# Reading a nanobody interface on a YwqK family antitoxin

The starting design is a 126-residue nanobody that lies across the strands of a YwqK family antitoxin from Helicobacter trogontum. Its CDR1 loop meets an aromatic patch, CDR3 reaches a mixed polar and hydrophobic surface, and the framework rests on strands nearer the target's N-terminus. All structures and binding outcomes here are computed predictions, and none comes from an experiment.

Target sequence: MRNLTKLICGAFILYTTSYADGLKECKGKEDKIKGCIEIRYNEEDLGEGTIVKERYEAPYKNGVKEGIERKYSGYDGGEYLSAETPYKNGKKEGIEKQYHPDESLFIESLYTNDKREGITKFYYENGNLWRELPFKDDELNGVLIEYYENENLQKETPLKNGKIEGIAKEYHKNGNLLAETLYKNNEKESIAKIYRENGSLTASITYQNDKAIEGKCSNGKALTRAHLHNIENNGGSIDEICN

Starting nanobody: QVQLVESGGGLVQPGGSLRLSCAASGSNIEFYPSGWYRQAPGKQRELVAHISLQGKTEYADSVKGRFTISRDNAKNTVYLQMNSLKPEDTAVYYCNENDNPDSTFARSRPRPYGSWGQGTQVTVSS

The two are predicted to dock like this:
């Protein structure tokens, strides 16, 4: 067994994985200086009789969190490992991993000095990539990408300083373009083009200051103000209107 | 996986107010757009209010000016403040983190990431 052969000392720890079985539970502030694991329980009432139970295992050294904090969440009469959060000198540093209830990977987030940096990745329960969120200094910056469960590209959203800036693209499940929409400072602008699964144009909608002001079907039918309103607010289908 | 619990419904008189809460577990609401939906008997579920990742809010015409969606990331909770309630607001209200990822132009058609919860009943007496 690996635990029987692991040693805990300064130089040996640097060259081998730390022995978790060598760390005692924290029993006071002095232990947090020397090195210990704090066990913390949390119960949260979500309302309507729904109680969420959580258990944290937080490693301490030199009075601050140091190492991998593990979170266990209640599920189906037991618990599962729901998160692993790396700390260095009391701050999040490295890759935080969050898990689905079957303990398959759900989220990977890169932290530097408590701030998200680079791509945060989300996964479906089947292990396929679902979302990529581009962070720079805790702000969304770059292209946000979403995928269908079949791994085909679903959506690309260009972000600058936390706001949608540029051409957002959406795709059908078959991989064909569904829509292109220009944004400036989070607001829809100019002409959005909407396409059928076969790649043919269905409609164009003109936006001004995030409002649909005009639109027409590819067959020449003008979209009424009611059509535009229903598409934007009430779930009206462009295909139903234009076909 | 994701658990969403709606609460705060009840019976009110016309013109009254209610505040609905949607408490989440197993996901961080910070990472998702959130929506409130409602379904009256014999009708389809419809989007009532939406809040984007960037905090941009949108409302159905029937509730604009009366309802306000908000969220508290620290509490992992989404709220719907409902004022000036009318009998036609009577429905079961649901929250979800995913307001239809298939298309921007179909976003009011619900396609939640997880299962719909039980919802919370709002009844406005006639």
């Amino acid at each position: 067994m690996r635990n029987l052969t692991k040693l805990i000392c300064g130089a040996f720890i640097l060259y081998t994985t730390s022995y978790a079985d060598g760390l005692k539970e924290c029993k006071g502030k002095e232990d947090k200086i020397k090195g210990c694991i704090e066990i913390r329980y949390n119960e949260e009432d979500l309302g309507e009789g729904t109680i969420v139970k959580e258990r944290y295992e937080a490693p301490y050294k030199n009075g601050v969190k140091e190492g991998i904090e593990r979170k266990y969440s209640g599920y189906d009469g037991g618990e599962y490992l729901s998160a692993e959060t790396p700390y260095k000198n009391g701050k999040k540093e490295g890759i935080e991993k969050q898990y689905h209830p079957d303990e398959s990977l759900f989220i990977e987030s890169l932290y530097t000095n408590d701030k998200r940096e680079g791509i945060t990745k989300f996964y479906y329960e089947n292990g396929n990539l679902w979302r990529e969120l581009p962070f720079k200094d805790d702000e969304l910056n770059g292209v946000l990408i979403e995928y269908y469960e079949n791994e085909n590209l679903q959506k690309e959203t260009p972000l600058k300083n936390g706001k949608i800036e540029g051409i957002a693209k959406e795709y059908h499940k078959n991989g064909n373009l569904l829509a292109e929409t220009l944004y400036k400072n989070n607001e829809k602008e100019s002409i959005a083009k909407i396409y059928r699964e076969n790649g043919s144009l269905t409609a164009s909608i003109t936006y001004q200051n995030d409002k649909a002001i005009e639109g027409k079907c590819s067959n020449g039918k003008a979209l009424t103000r009611a059509h535009l309103h229903n598409i934007e607010n009430n779930g009206g289908s462009i295909d139903e209107i234009c076909n | 996986q994701v658990q969403l619990v709606e609460s705060g419904g009840g019976l009110v008189q016309p013109g009254g107010s209610l505040r609905l809460s949607c408490a989440a577990s197993g996901s961080n609401i910070e990472f998702y757009p959130s929506g409130w939906y409602r379904q009256a008997p014999g009708k389809q579920r419809e989007l009532v209010a939406h809040i984007s990742l960037q905090g941009k809010t949108e409302y159905a015409d029937s509730v604009k000016g009366r309802f306000t969606i908000s969220r508290d990331n620290a509490k992992n909770t989404v709220y719907l403040q409902m004022n000036s309630l009318k009998p036609e607001d009577t429905a079961v209200y649901y929250c979800n983190e995913n307001d239809n990822p298939d298309s921007t132009f179909a976003r009011s058609r619900p396609r939640p990431y997880g299962s719909w919860g039980q919802g919370t009943q709002v009844t406005v007496s006639s």

Numbering runs sequentially along each chain, not by an antibody scheme. In CDR1, binder F31 lies against target I107 and F122, and binder Y32 against target W130. In CDR2, binder K56 forms a salt bridge with target D210. In CDR3, binder T104 hydrogen-bonds to target K155 and E170, while binder F105 covers target A179, I194 and I238.

Substitutions are always in the binder. Each mutant is built from and compared with the reference, the best design so far.

## Around the starting loop contacts

What happens with F to I at position 31, T to D at position 104, S to T at position 108 and R to I at position 109?

Result: The mutant ranks far worse. It cannot be placed reliably on the target. Aspartate would bring a negative charge beside target E170, and isoleucine removes the ring that meets target F122. Either could hurt, but the four substitutions are not separated.

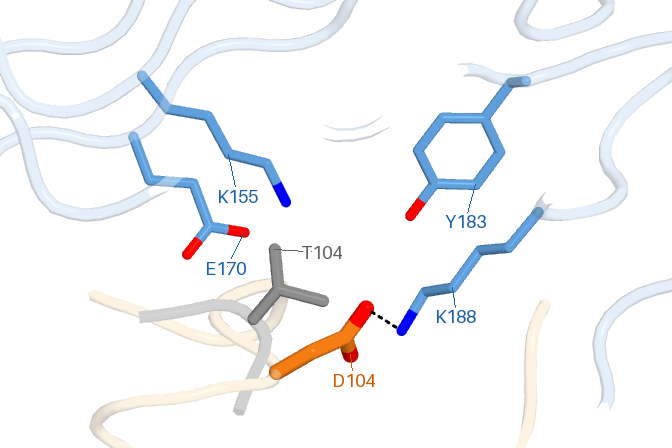
T to D at position 104 near target K155 and E170, with the old side chain gray, the new one orange and target residues blue. In every panel, a dashed line is a polar contact in that particular model; a bond that most other predictions lack is treated as absent in the text.

How does F to K at position 31 fare alongside P to L at position 101?

Result: Predicted binding is much weaker. No dependable pose emerges. Lysine would put a charge against hydrophobic target I107 and F122, a plausible cost, though the proline whose backbone bonds to target Q154 is also replaced.

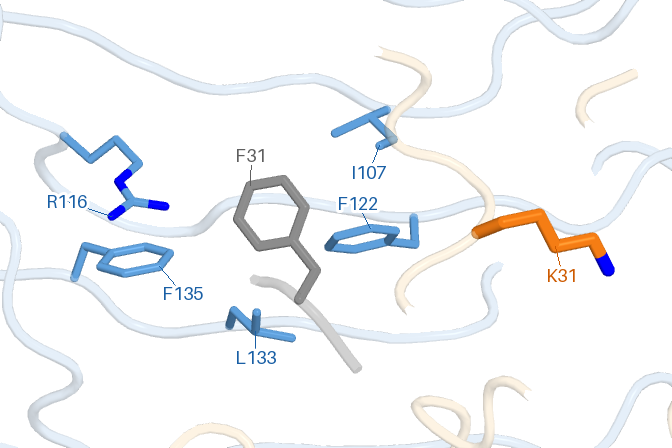
F to K at position 31, overlaid on the earlier pose, with target I107, R116 and F122.

What about Q to R at position 54 with T to G at position 104?

Result: The pair is predicted to be strongly deleterious. Its placement is uncertain. Binder Q54 only grazes target L159, G162 and N186, whereas binder T104 bonds to target K155 and E170. Losing that hydroxyl may matter, as may adding a charge near a leucine.

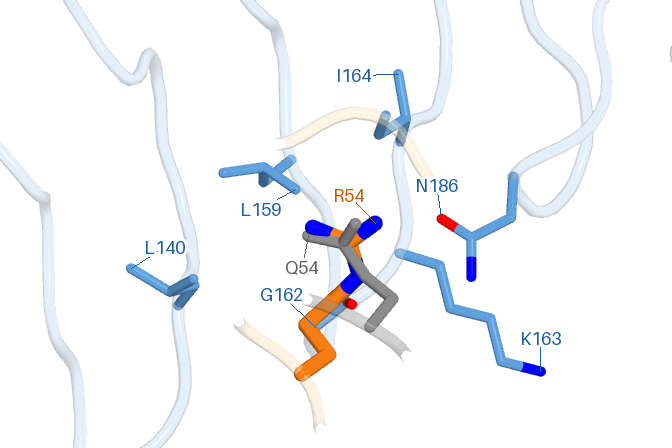
Q to R at position 54, with target L159, G162 and N186.

What follows from Y to R at position 59, D to Y at position 102, R to H at position 107 and Y to F at position 113?

Result: This mutant underperforms in silico. Histidine should ease repulsion between binder R107 and target K188, and the other three original residues make only light contact. With no trustworthy pose, the contacts leave the loss unexplained.

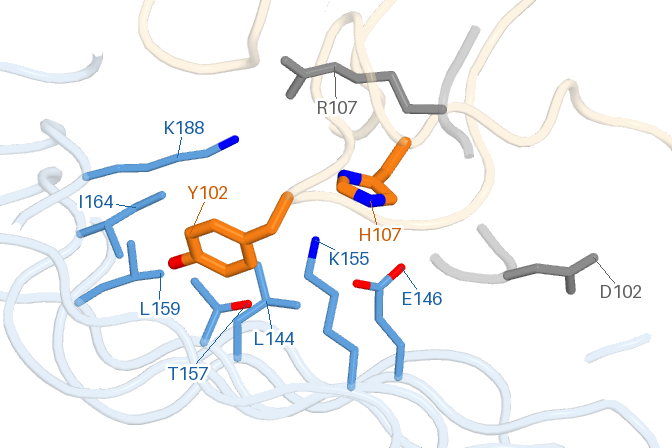
D to Y at position 102 and R to H at position 107, overlaid on the earlier pose, with target E146, K155 and K188.

What does Q to L at position 54 do alone?

Result: It is predicted to be neutral, and the reference stays. Leucine settles against target L159 and I164, and binder D102 and S103 gain hydrogen bonds to target K155 and E170, respectively. The patch accommodates a hydrophobic side chain, but added contacts need not improve a design.

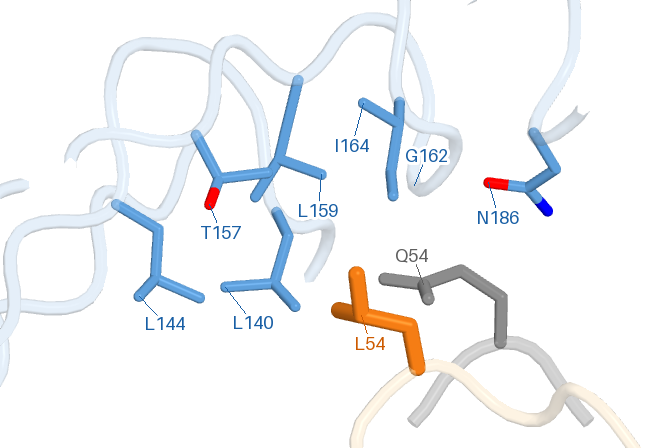
Q to L at position 54, with target L159 and I164.

## The aromatic patch and the neighbouring loops

How do Y to F at position 32 and Y to S at position 113 compare with the reference?

Result: Together they rank far worse. The model finds no convincing arrangement. In the reference, binder Y32 rests on target W130 and binder Y113 skims target H100, F106 and W130. Serine gives up a whole ring and phenylalanine only a hydroxyl, so position 113 is the likelier, though unproven, cause.

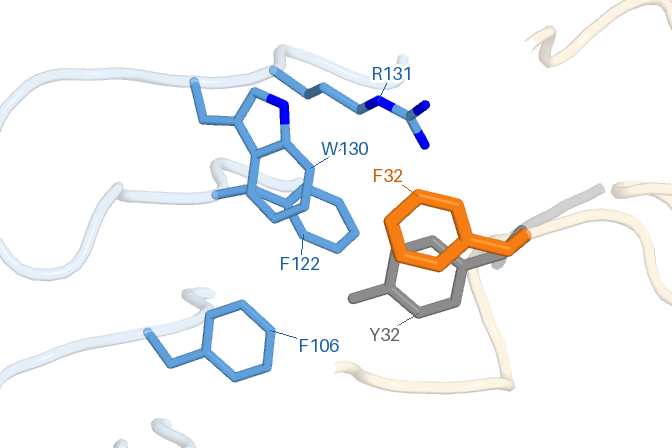
Y to F at position 32, with target F106, W130 and R131.

What comes of G to R at position 26, F to Y at position 31, K to T at position 56 and P to L at position 101?

Result: The mutant ranks better and becomes the reference. In a shifted pose, binder Y31 keeps the phenylalanine's contacts, adds target T120, L133 and F135, and hydrogen-bonds to target R116. Tyrosine seems suited to a hydrophobic patch with a polar rim.

Binder L101 trades proline's backbone bond for contact with target R131, L144 and E146. Binder T56 loses the salt bridge, and binder R26 finds no steady partner. No single substitution can be credited, and all four carry forward.

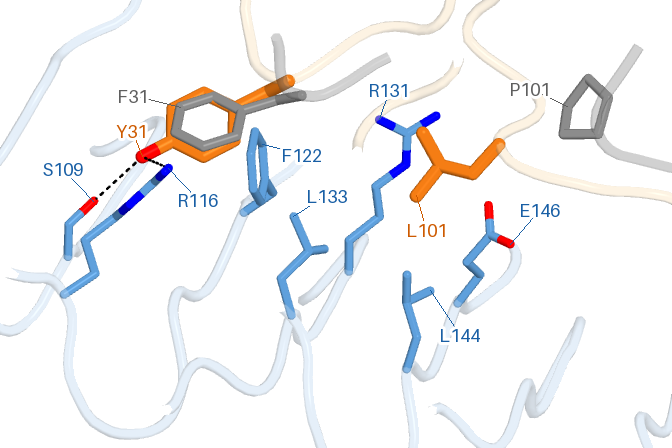
F to Y at position 31 and P to L at position 101, with target R116, F122, R131 and L144.

What is the effect of T to K at position 56 with R to V at position 107?

Result: Predicted binding is stronger, making this the new reference. Where threonine only brushes target N186, lysine bonds to its backbone and restores the salt bridge with target D210. Valine lies against target L178, replacing an arginine that scarcely reaches target E232. Both charge pairing and hydrophobic contact may contribute.

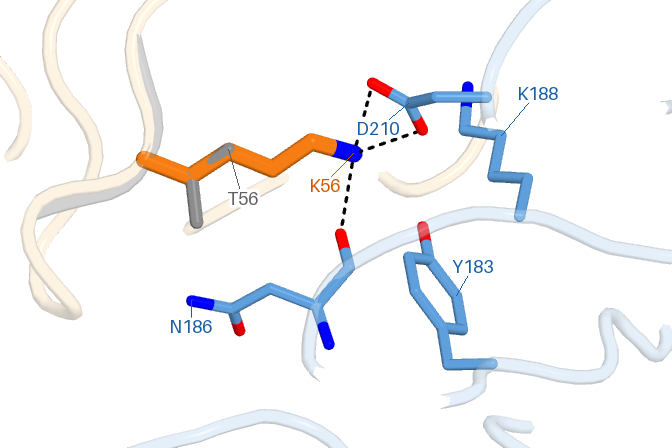
T to K at position 56, with the old binder overlaid on the new pose near target N186 and D210.

How does the design respond to Y to F at position 31 and F to S at position 105?

Result: It underperforms by a wide margin in silico. The pose moves, and binder F31 retains only target F122, losing the bond to target R116. Binder S105 bonds to target E170 but abandons the surface formed by target A179, T181, A192 and I194. The starting design docks with phenylalanine at 31, so the missing ring at 105 may account for much of the loss.

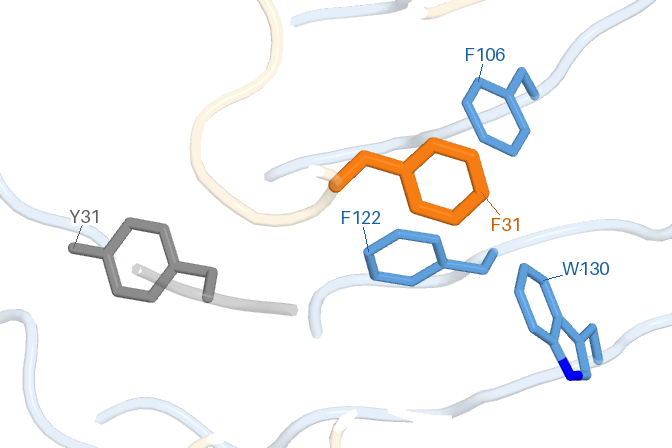
Y to F at position 31, with the old binder overlaid on the new pose near target F106, F122 and W130.

What about Y to F at position 32 with L to I at position 101?

Result: The ranking is about level, and neither substitution is kept. Binder F32 holds target W130 and adds target F106 and R131. Isoleucine sits against target R131, L144 and E146, where this reference's leucine makes only glancing contact. The hydroxyl at position 32 appears dispensable here.

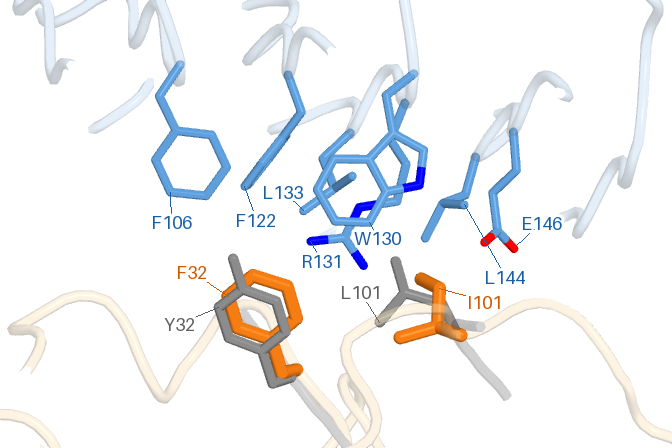
L to I at position 101 and Y to F at position 32, with target W130, R131, L144 and E146.

## Along CDR3 and its surroundings

What does S to Y at position 103 do?

Result: The substitution is predicted to be beneficial and joins the reference. Serine has no steady partner, whereas tyrosine hydrogen-bonds to target E146 and lies along target E146, Q154 and K155. Its ring can cover the carbon portions of these long side chains while its hydroxyl meets a charged tip. The pose also shifts, and binder T104 gains a backbone bond to target E170, so some benefit may be indirect.

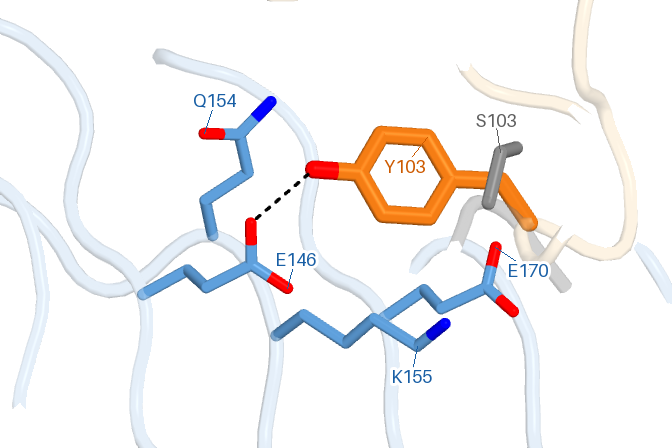
S to Y at position 103, with target E146, Q154 and K155.

What does T to G at position 104 do alone?

Result: The mutant ranks worse. Threonine bonds to target E170 and T181 and touches target A179, while glycine, in a shifted pose, merely grazes target K188. Binder D102 also loses its backbone bond to target K155. Threonine probably both anchors and stiffens the loop.

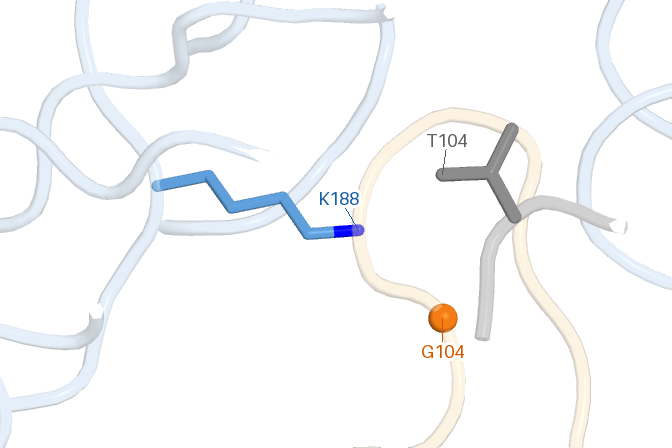
T to G at position 104, with the old binder overlaid on the new pose near target K188.

What follows from R to L at position 26, Y to W at position 31, L to Y at position 53 and T to I at position 104?

Result: Predicted binding is far weaker. The complex has no reliable geometry. Larger rings at 31 and 53 may crowd target L133, which both original residues touch, and isoleucine lacks the hydroxyl for target E170 and T181. These possible costs cannot be untangled.

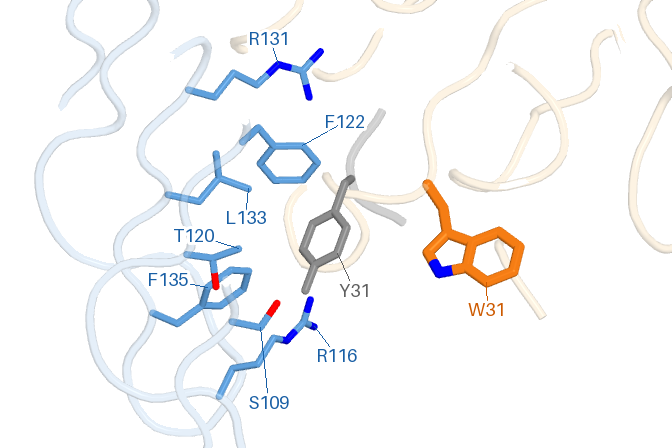
Y to W at position 31, with target R116, F122, L133 and F135.

How does T to G at position 104 fare with P to S at position 110?

Result: The combination is predicted to be deleterious. Unlike proline, binder S110 engages the target, bonding to the backbone of N233 and N234. However, the pose shifts, glycine again loses threonine's bonds, and binder Y103 loses its bond to target E146. The new contacts apparently do not make up for these.

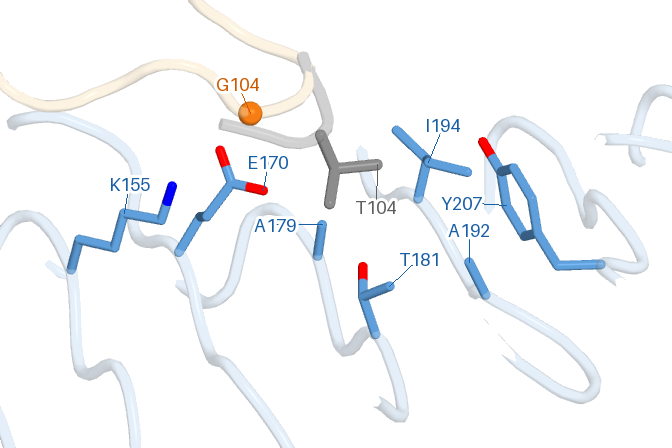
T to G at position 104, with target K155, E170, A179 and T181.

What comes of Y to R at position 31, Y to F at position 103, R to I at position 109 and Y to F at position 113?

Result: This mutant ranks far below the reference. Its position on the target is unresolved. Arginine at 31 would face positive target R116, while the phenylalanines lack the hydroxyls for bonding to target E146 and the backbone of target E125. Any of these could contribute.

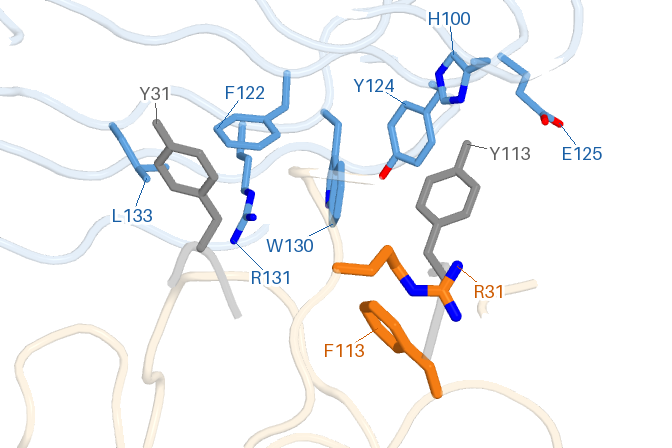
Y to R at position 31 and Y to F at position 113, overlaid on the earlier pose, with target F122, Y124, E125 and W130.

What is the effect of R to E at position 111?

Result: Predicted binding is weaker. Arginine forms a salt bridge with target E146 despite lying near target K155, whereas glutamate makes no lasting contact. Binder P112 also loses its hold on target Y124 and W130, suggesting that the charge reversal unsettles the adjoining loop.

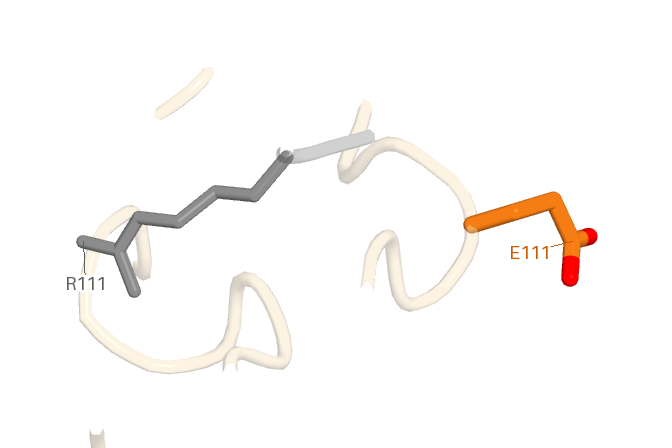
R to E at position 111, with the old binder overlaid on the new pose.

## The whole interface

The best design is the reference established by S to Y at position 103. It also carries G to R at position 26, F to Y at position 31, P to L at position 101 and R to V at position 107, with lysine restored at 56. It ranks far better than the start, and its predicted interface is moderately confident.

Final nanobody: QVQLVESGGGLVQPGGSLRLSCAASRSNIEYYPSGWYRQAPGKQRELVAHISLQGKTEYADSVKGRFTISRDNAKNTVYLQMNSLKPEDTAVYYCNENDNLDYTFAVSRPRPYGSWGQGTQVTVSS

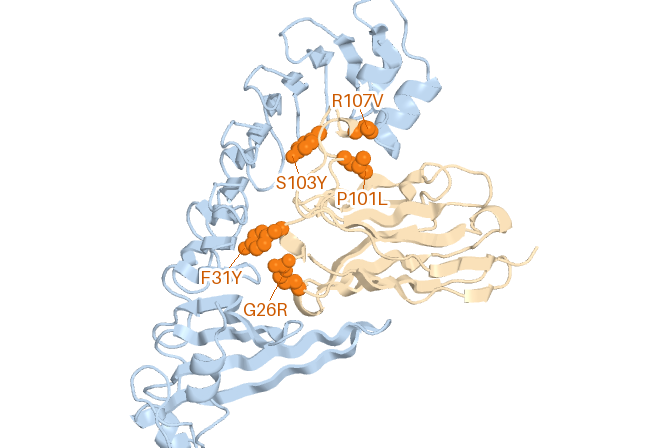
The final complex, with the target pale blue, the binder pale orange and side chains that differ from the start as orange spheres.

The clearest preferences come from single substitutions in CDR3. The predictions favor tyrosine at binder position 103 along target E146, Q154 and K155, threonine at 104 for target E170 and T181, and arginine at 111 opposite target E146.

Combined substitutions suggest, less directly, tyrosine at 31 between target F122 and R116, lysine at 56 for target D210, phenylalanine at 105 over target I194, and a small hydrophobic residue at 107. They also point to aromatic rings at 32 and 113 around target W130. There is room for glutamine or leucine at 54, and for phenylalanine at 32 paired with isoleucine at 101.

The predictions disfavor glycine at 104 and glutamate at 111. Mutants with a positive or oversized residue at 31, aspartate or isoleucine at 104, or serine in place of the rings at 105 or 113 also rank poorly, although each carries other substitutions.